Mutating a minibinder against a Succinivibrio chaperone

The starting design was an 80-residue minibinder that laid an extended N-terminal loop and three helices against a type III secretion system chaperone from Succinivibrio. All structures and binding outcomes here were computed, and none was measured.

Target sequence: MDIHSIIKEFCERYSIEGVSPETDGSTFFRVDEQEVGILKSPTDESITIIAEFGEPPEKESSKFAELLLKANFLFLSTEGGTLSQNPGNNKYVFMLPLRLEGLDTDGFVQKLDRFLVKLEEYQILLKEYNPKAASSDNDSVSSQSSLSAFSQMI

Starting binder: SRRRRRFSAPEDDPESDSGVFRRLAKLAMRLRAANAETFEDVFQQFAEVVRRANGEGNPDAEETLRTIRRLLLLQLRRRQ

The binder's loop paired its backbone with target R30 and D32, and set F7 among the target's F10, Y14, I16, F29 and V31. Helix 1 crossed the target's strands, with binder F21, R22 and K26 gathered around target F28. Helices 2 and 3 met the target loop carrying P87 and G88. Each mutant was made from the best design so far, the incumbent, and compared with it. Mutations always refer to the binder.

1. R2->L was predicted to boost binding. The arginine, near the tip of the loop, had no stable partner, whereas leucine settled against target Y14, V109, L112 and D113. Covering this largely hydrophobic patch probably anchored the loop, and binder R5 also gained salt bridges to target D32 and E120. The mutant became the incumbent.

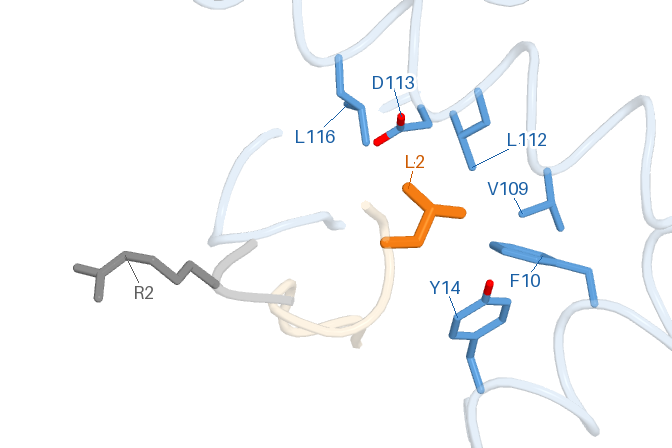
R2->L near target Y14, V109, L112 and D113, with the old binder laid onto the new pose, the old side chain gray, the new one orange and target residues blue. These views use one predicted model apiece and draw its polar contacts as dashes; some don't hold up in repeat predictions, and the text doesn't count them.

2. R5->L/R6->F/R32->D/A33->R was computed to be unfavorable. Leucine 5 still touched target V31 but gave up L116 and the salt bridges to D32 and E120, a plausible cost. Phenylalanine 6 preserved the backbone bonds to target D32. In helix 1, both new residues still met target P42, and arginine 33 added hydrogen bonds to the backbone of K40 and S41.

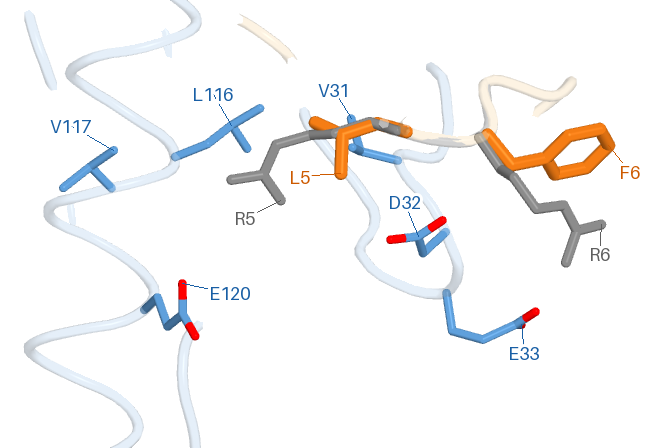
R5->L and R6->F near target V31, D32, L116 and E120.

3. S8->A was predicted to be tolerated, with no appreciable change, so the incumbent stayed. Alanine traded the serine's side-chain hydrogen bond to target R30 for simple contact. The backbone pairing survived, suggesting that it mattered more than the hydroxyl.

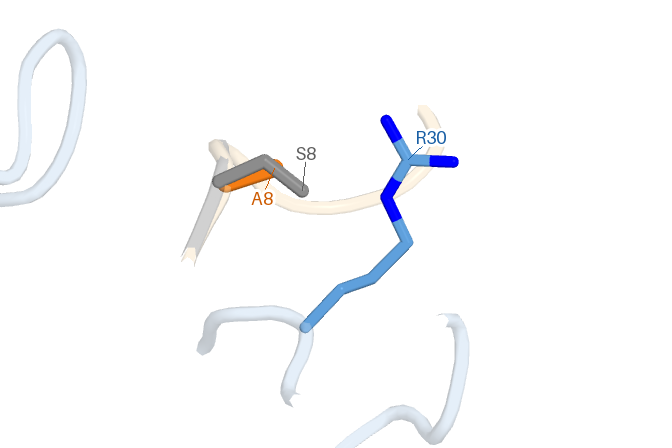
S8->A beside target R30.

4. K26->S was predicted to diminish binding. The helix 1 lysine had lain against target F28 and formed a salt bridge with target E22. Serine offered only a hydrogen bond to target D24, apparently a poor substitute for a long chain ending in a positive charge.

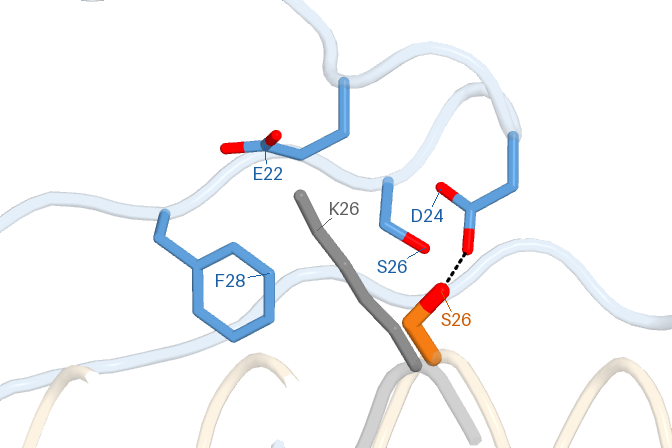
K26->S among target E22, D24, S26 and F28.

5. R3->Y was computed to be neutral and was not kept. Both side chains merely grazed target Y14, so the aromatic ring found little to engage from this loop position.

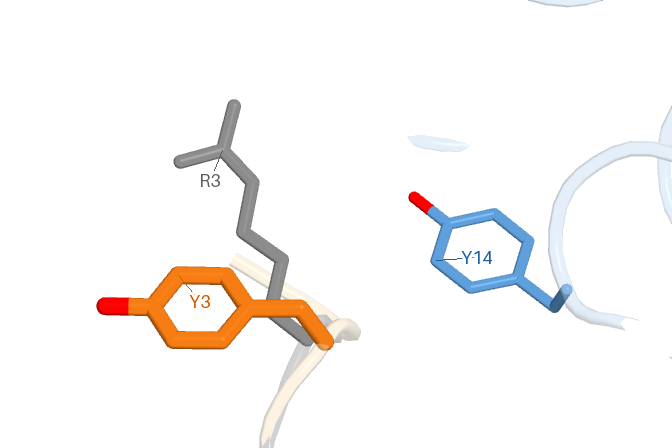
R3->Y beside target Y14.

6. For E11->D/R22->Y/A33->E, the prediction was diminished binding. The shorter aspartate lost the loop's salt bridge to target R30 and sat near the like charge of E35. Tyrosine 22 still met target F28, but its salt bridge to E35 became a hydrogen bond, while glutamate 33 stayed against P42. Binder F21 also lost target F28 and E35, so the cost may have been shared.

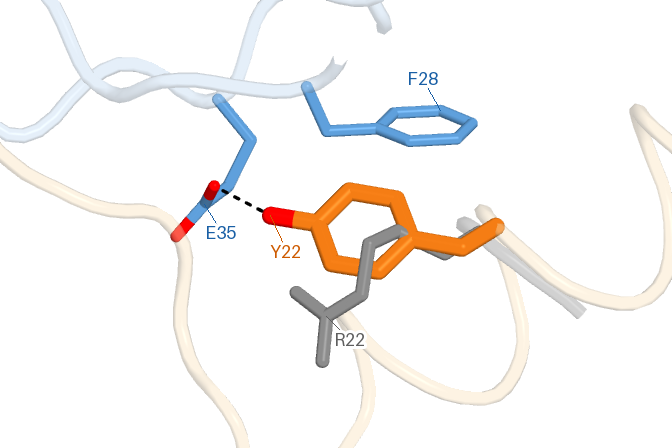
R22->Y near target F28 and E35.

7. L2->V/A9->E/M29->A/N54->I was predicted to be severely damaging. Valine 2 kept the leucine's partners, but glutamate 9 lost a backbone hydrogen bond to target R30, and alanine 29 could not reach target L39. In helix 2, isoleucine 54 could not reproduce the asparagine's hydrogen bonds to target N90 and the G88 backbone. These scattered losses probably added up.

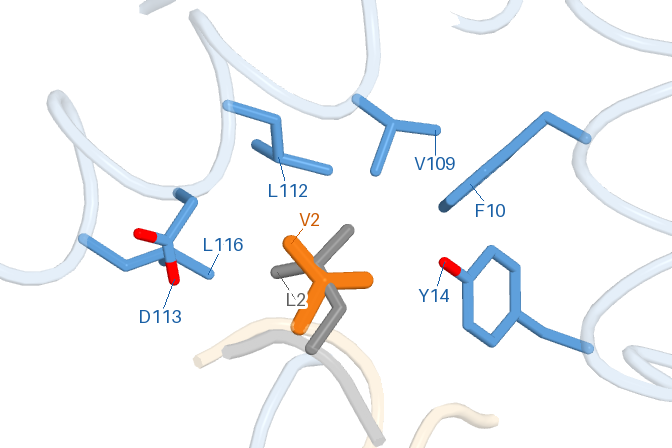
L2->V near target Y14, V109, L112 and D113.

8. F7->Y/E11->G/F21->L/R22->E was computed to be unfavorable. Tyrosine 7 held the same hydrophobic pocket, while glycine 11 forfeited the salt bridge to target R30. Leucine 21 lost target F28 and E35, and glutamate 22 put a negative charge near target E22 and E35. The helix 1 changes looked the likelier culprits, though none was isolated here.

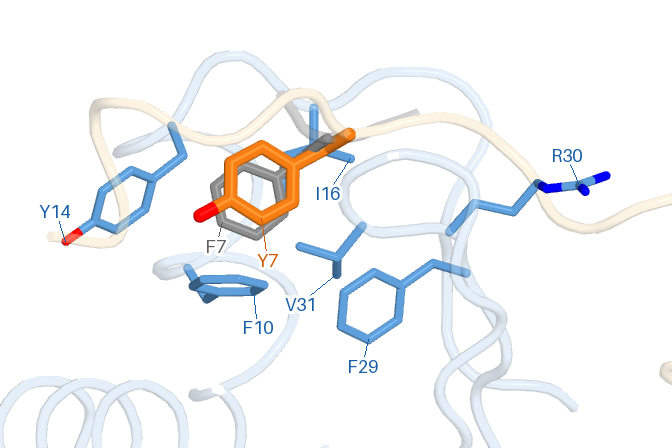
F7->Y among target F10, Y14, I16, F29 and V31.

9. Diminished binding was predicted for R5->S/F7->W/M29->T/A53->H. Serine 5 abandoned the salt bridges to target D32 and E120, and threonine 29 only brushed L39. The bulkier tryptophan 7 reached target L112 and L116 but left Y14, while histidine 53 picked up N89. The new contacts evidently did not offset the losses.

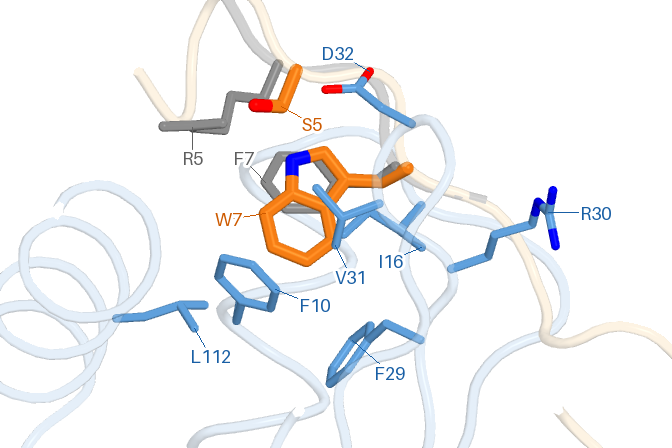
F7->W and R5->S near target F10, F29, V31, D32 and L112.

10. R5->N/A9->P/S18->N/A53->L was predicted to be advantageous and became the incumbent. Proline 9 kept the alanine's contacts with target G18 and R30, and may have stiffened the loop. In helix 1, asparagine 18 added hydrogen bonds to the backbone of target E33 and E35, while leucine 53 only skimmed G88 and N89. Asparagine 5 lost all the arginine's contacts, but binder R6 took up a salt bridge to target D32. No single mutation could be credited.

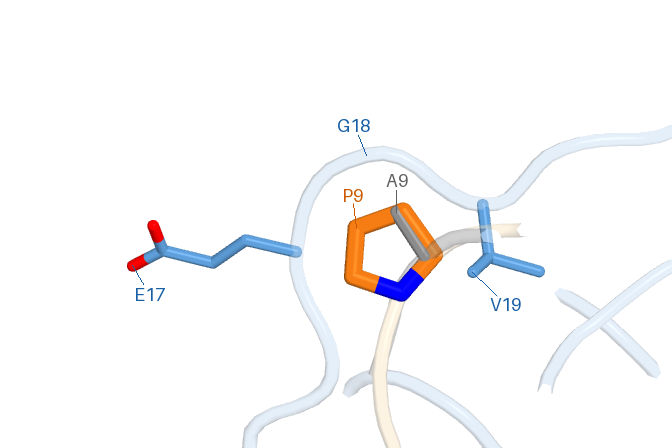
A9->P beside target E17, G18 and V19.

11. N18->R was predicted to be damaging. Arginine gained a salt bridge to target E33, but lost the hydrogen bond to the E35 backbone and approached the positive R30. A small neutral residue seemed better suited to this patch of mixed charge.

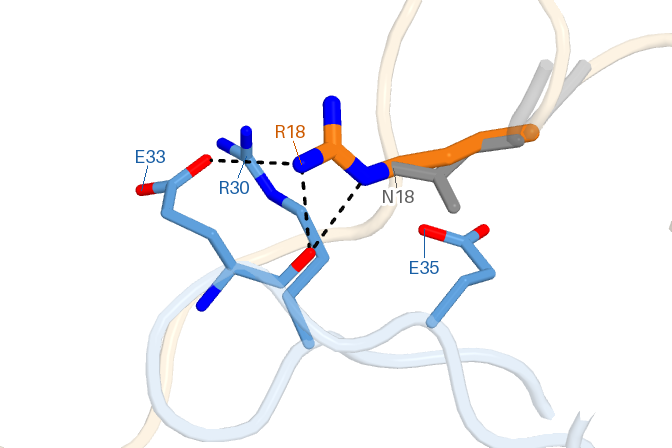
N18->R among target R30, E33 and E35.

12. N18->Y/L24->A/A33->V/T64->A was computed to be highly unfavorable. Tyrosine 18 touched target E35 without the asparagine's hydrogen bonds. Alanine 24 lost target G88 and N89, and alanine 64 in helix 3 all but left P87, while valine 33 stayed on P42. Loosening the hold on that P87 to N89 loop probably compounded the loss at position 18.

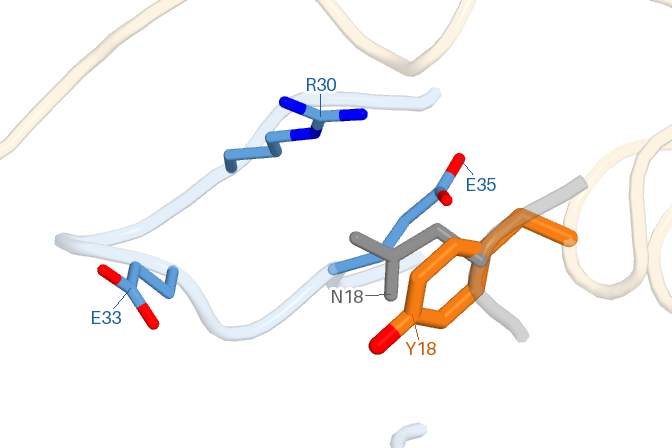
N18->Y near target R30, E33 and E35.

13. S1->N/P10->Y/N18->K was predicted to diminish binding sharply. Position 1 remained marginal, and tyrosine 10 extended the proline's contact with target F28 to F29 and E35. Lysine 18, however, lost the asparagine's contacts and sat near target R30. Charge repulsion may again have contributed, as may the loss of a rigid proline.

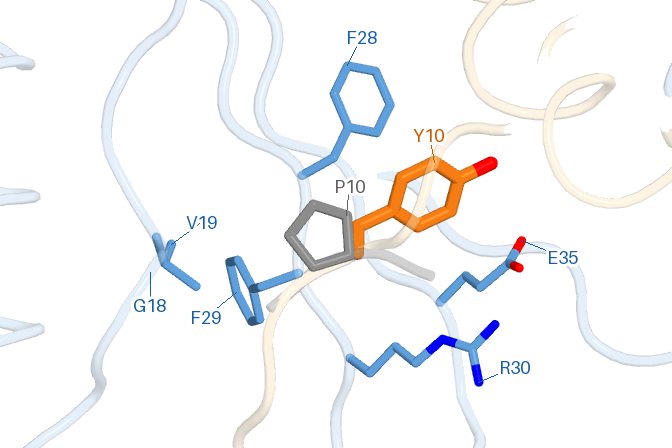
P10->Y near target F28, F29 and E35.

14. A boost in binding was predicted for N5->R/F7->Y/L24->T, which became the incumbent. The restored arginine lay against target V31 and L116 and regained its salt bridges to D32 and E120, as binder R6 gave up its own to D32. Tyrosine 7 kept the phenylalanine's partners. Threonine 24 exchanged contact with target G88 and N89 for a hydrogen bond to N86. The added polar pairings plausibly helped, but their shares were not separable.

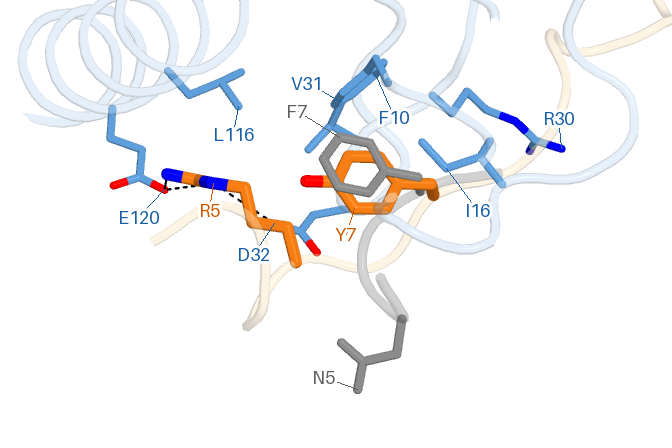
F7->Y and N5->R near target F10, I16, V31, D32, L116 and E120.

15. R22->K/K26->V/N54->I was predicted to be very damaging. Lysine 22 switched its salt bridge from target E35 to target E22, and valine 26 kept F28 but had no charge to offer. Isoleucine 54 again forfeited the hydrogen bonds to target G88 and N90. Stripping polar partners from two helices probably explained the drop.

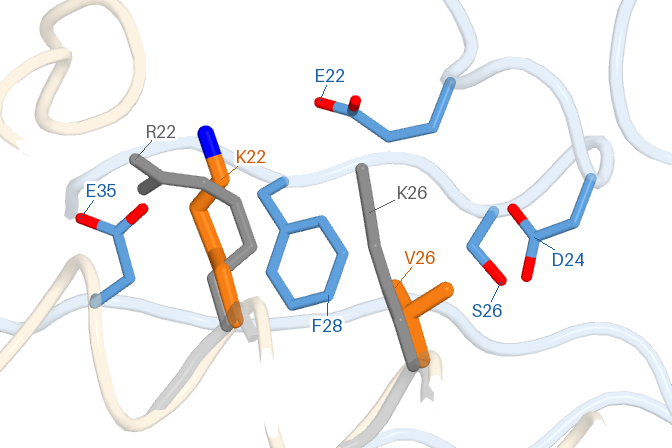
R22->K and K26->V near target E22, F28 and E35.

16. F21->L was computed to be unfavorable. The phenylalanine had spanned target F28, E35, I50, A51 and E52, whereas leucine reached only I50 and E52. This face of the target's sheet appeared to need the breadth of a ring, beyond hydrophobicity alone.

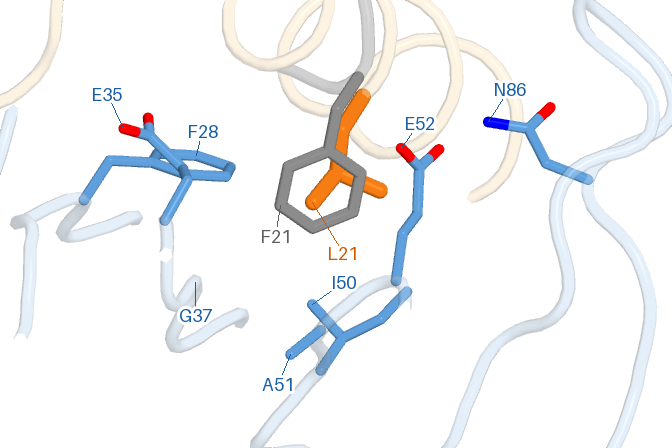
F21->L near target F28, E35, I50, A51 and E52.

17. L2->N/K26->R/A33->R/L53->I was predicted to diminish binding. Asparagine 2 let go of the patch around target V109 and L112, a likely cause, and binder R5 shifted its salt bridging from target D32 and E120 to D113. Arginine 26 kept target F28 but paired with D24 instead of E22. Hydrogen bonds from arginine 33 to the target backbone at D24, K40 and S41, and a new contact from isoleucine 53 to N89, did not compensate.

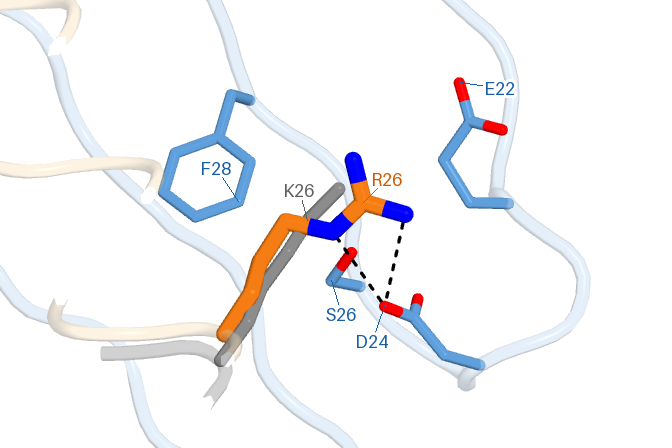
K26->R among target E22, D24, S26 and F28.

The best design overall was mutant 14, which carried R2->L/F7->Y/A9->P/S18->N/L24->T/A53->L. It was predicted to bind far better than the start, with a confidently modelled interface.

Final binder: SLRRRRYSPPEDDPESDNGVFRRTAKLAMRLRAANAETFEDVFQQFAEVVRRLNGEGNPDAEETLRTIRRLLLLQLRRRQ

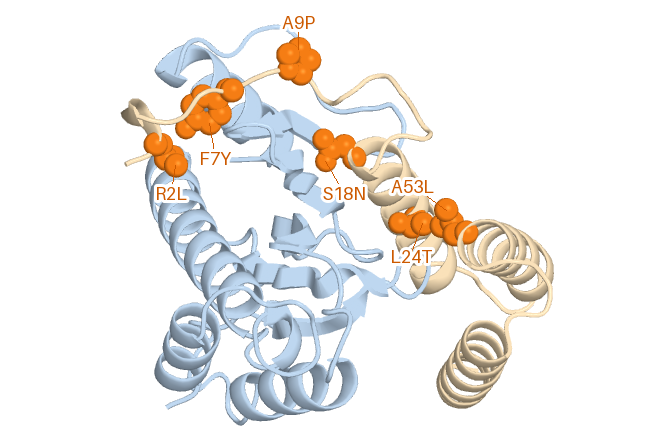
The final complex, with the target pale blue, the binder pale orange and the side chains that differ from the start as orange spheres.

Along the binder's loop, the predictions favored leucine at 2 for the target's Y14, V109 and L112, phenylalanine or tyrosine at 7 for the pocket around F10 and F29, and backbone pairing with R30 and D32. Arginine at 5 suited target D32 and E120, though one improved design did without it. Positions 3 and 8 tolerated the substitutions tried.

In the helices, the clearest preferences were phenylalanine at 21 on the target's sheet, lysine at 26 between target F28 and E22, and asparagine over arginine at 18. Evidence from combined mutations also favored arginine at 22, methionine at 29, and hydrogen-bonding residues at 24 and 54 for the target's N86 to N90 stretch. The predictions argued against shrinking 21 or 26, making 2 polar, and placing a positive charge at 18 near target R30 or a negative one at 22 near target E22 and E35.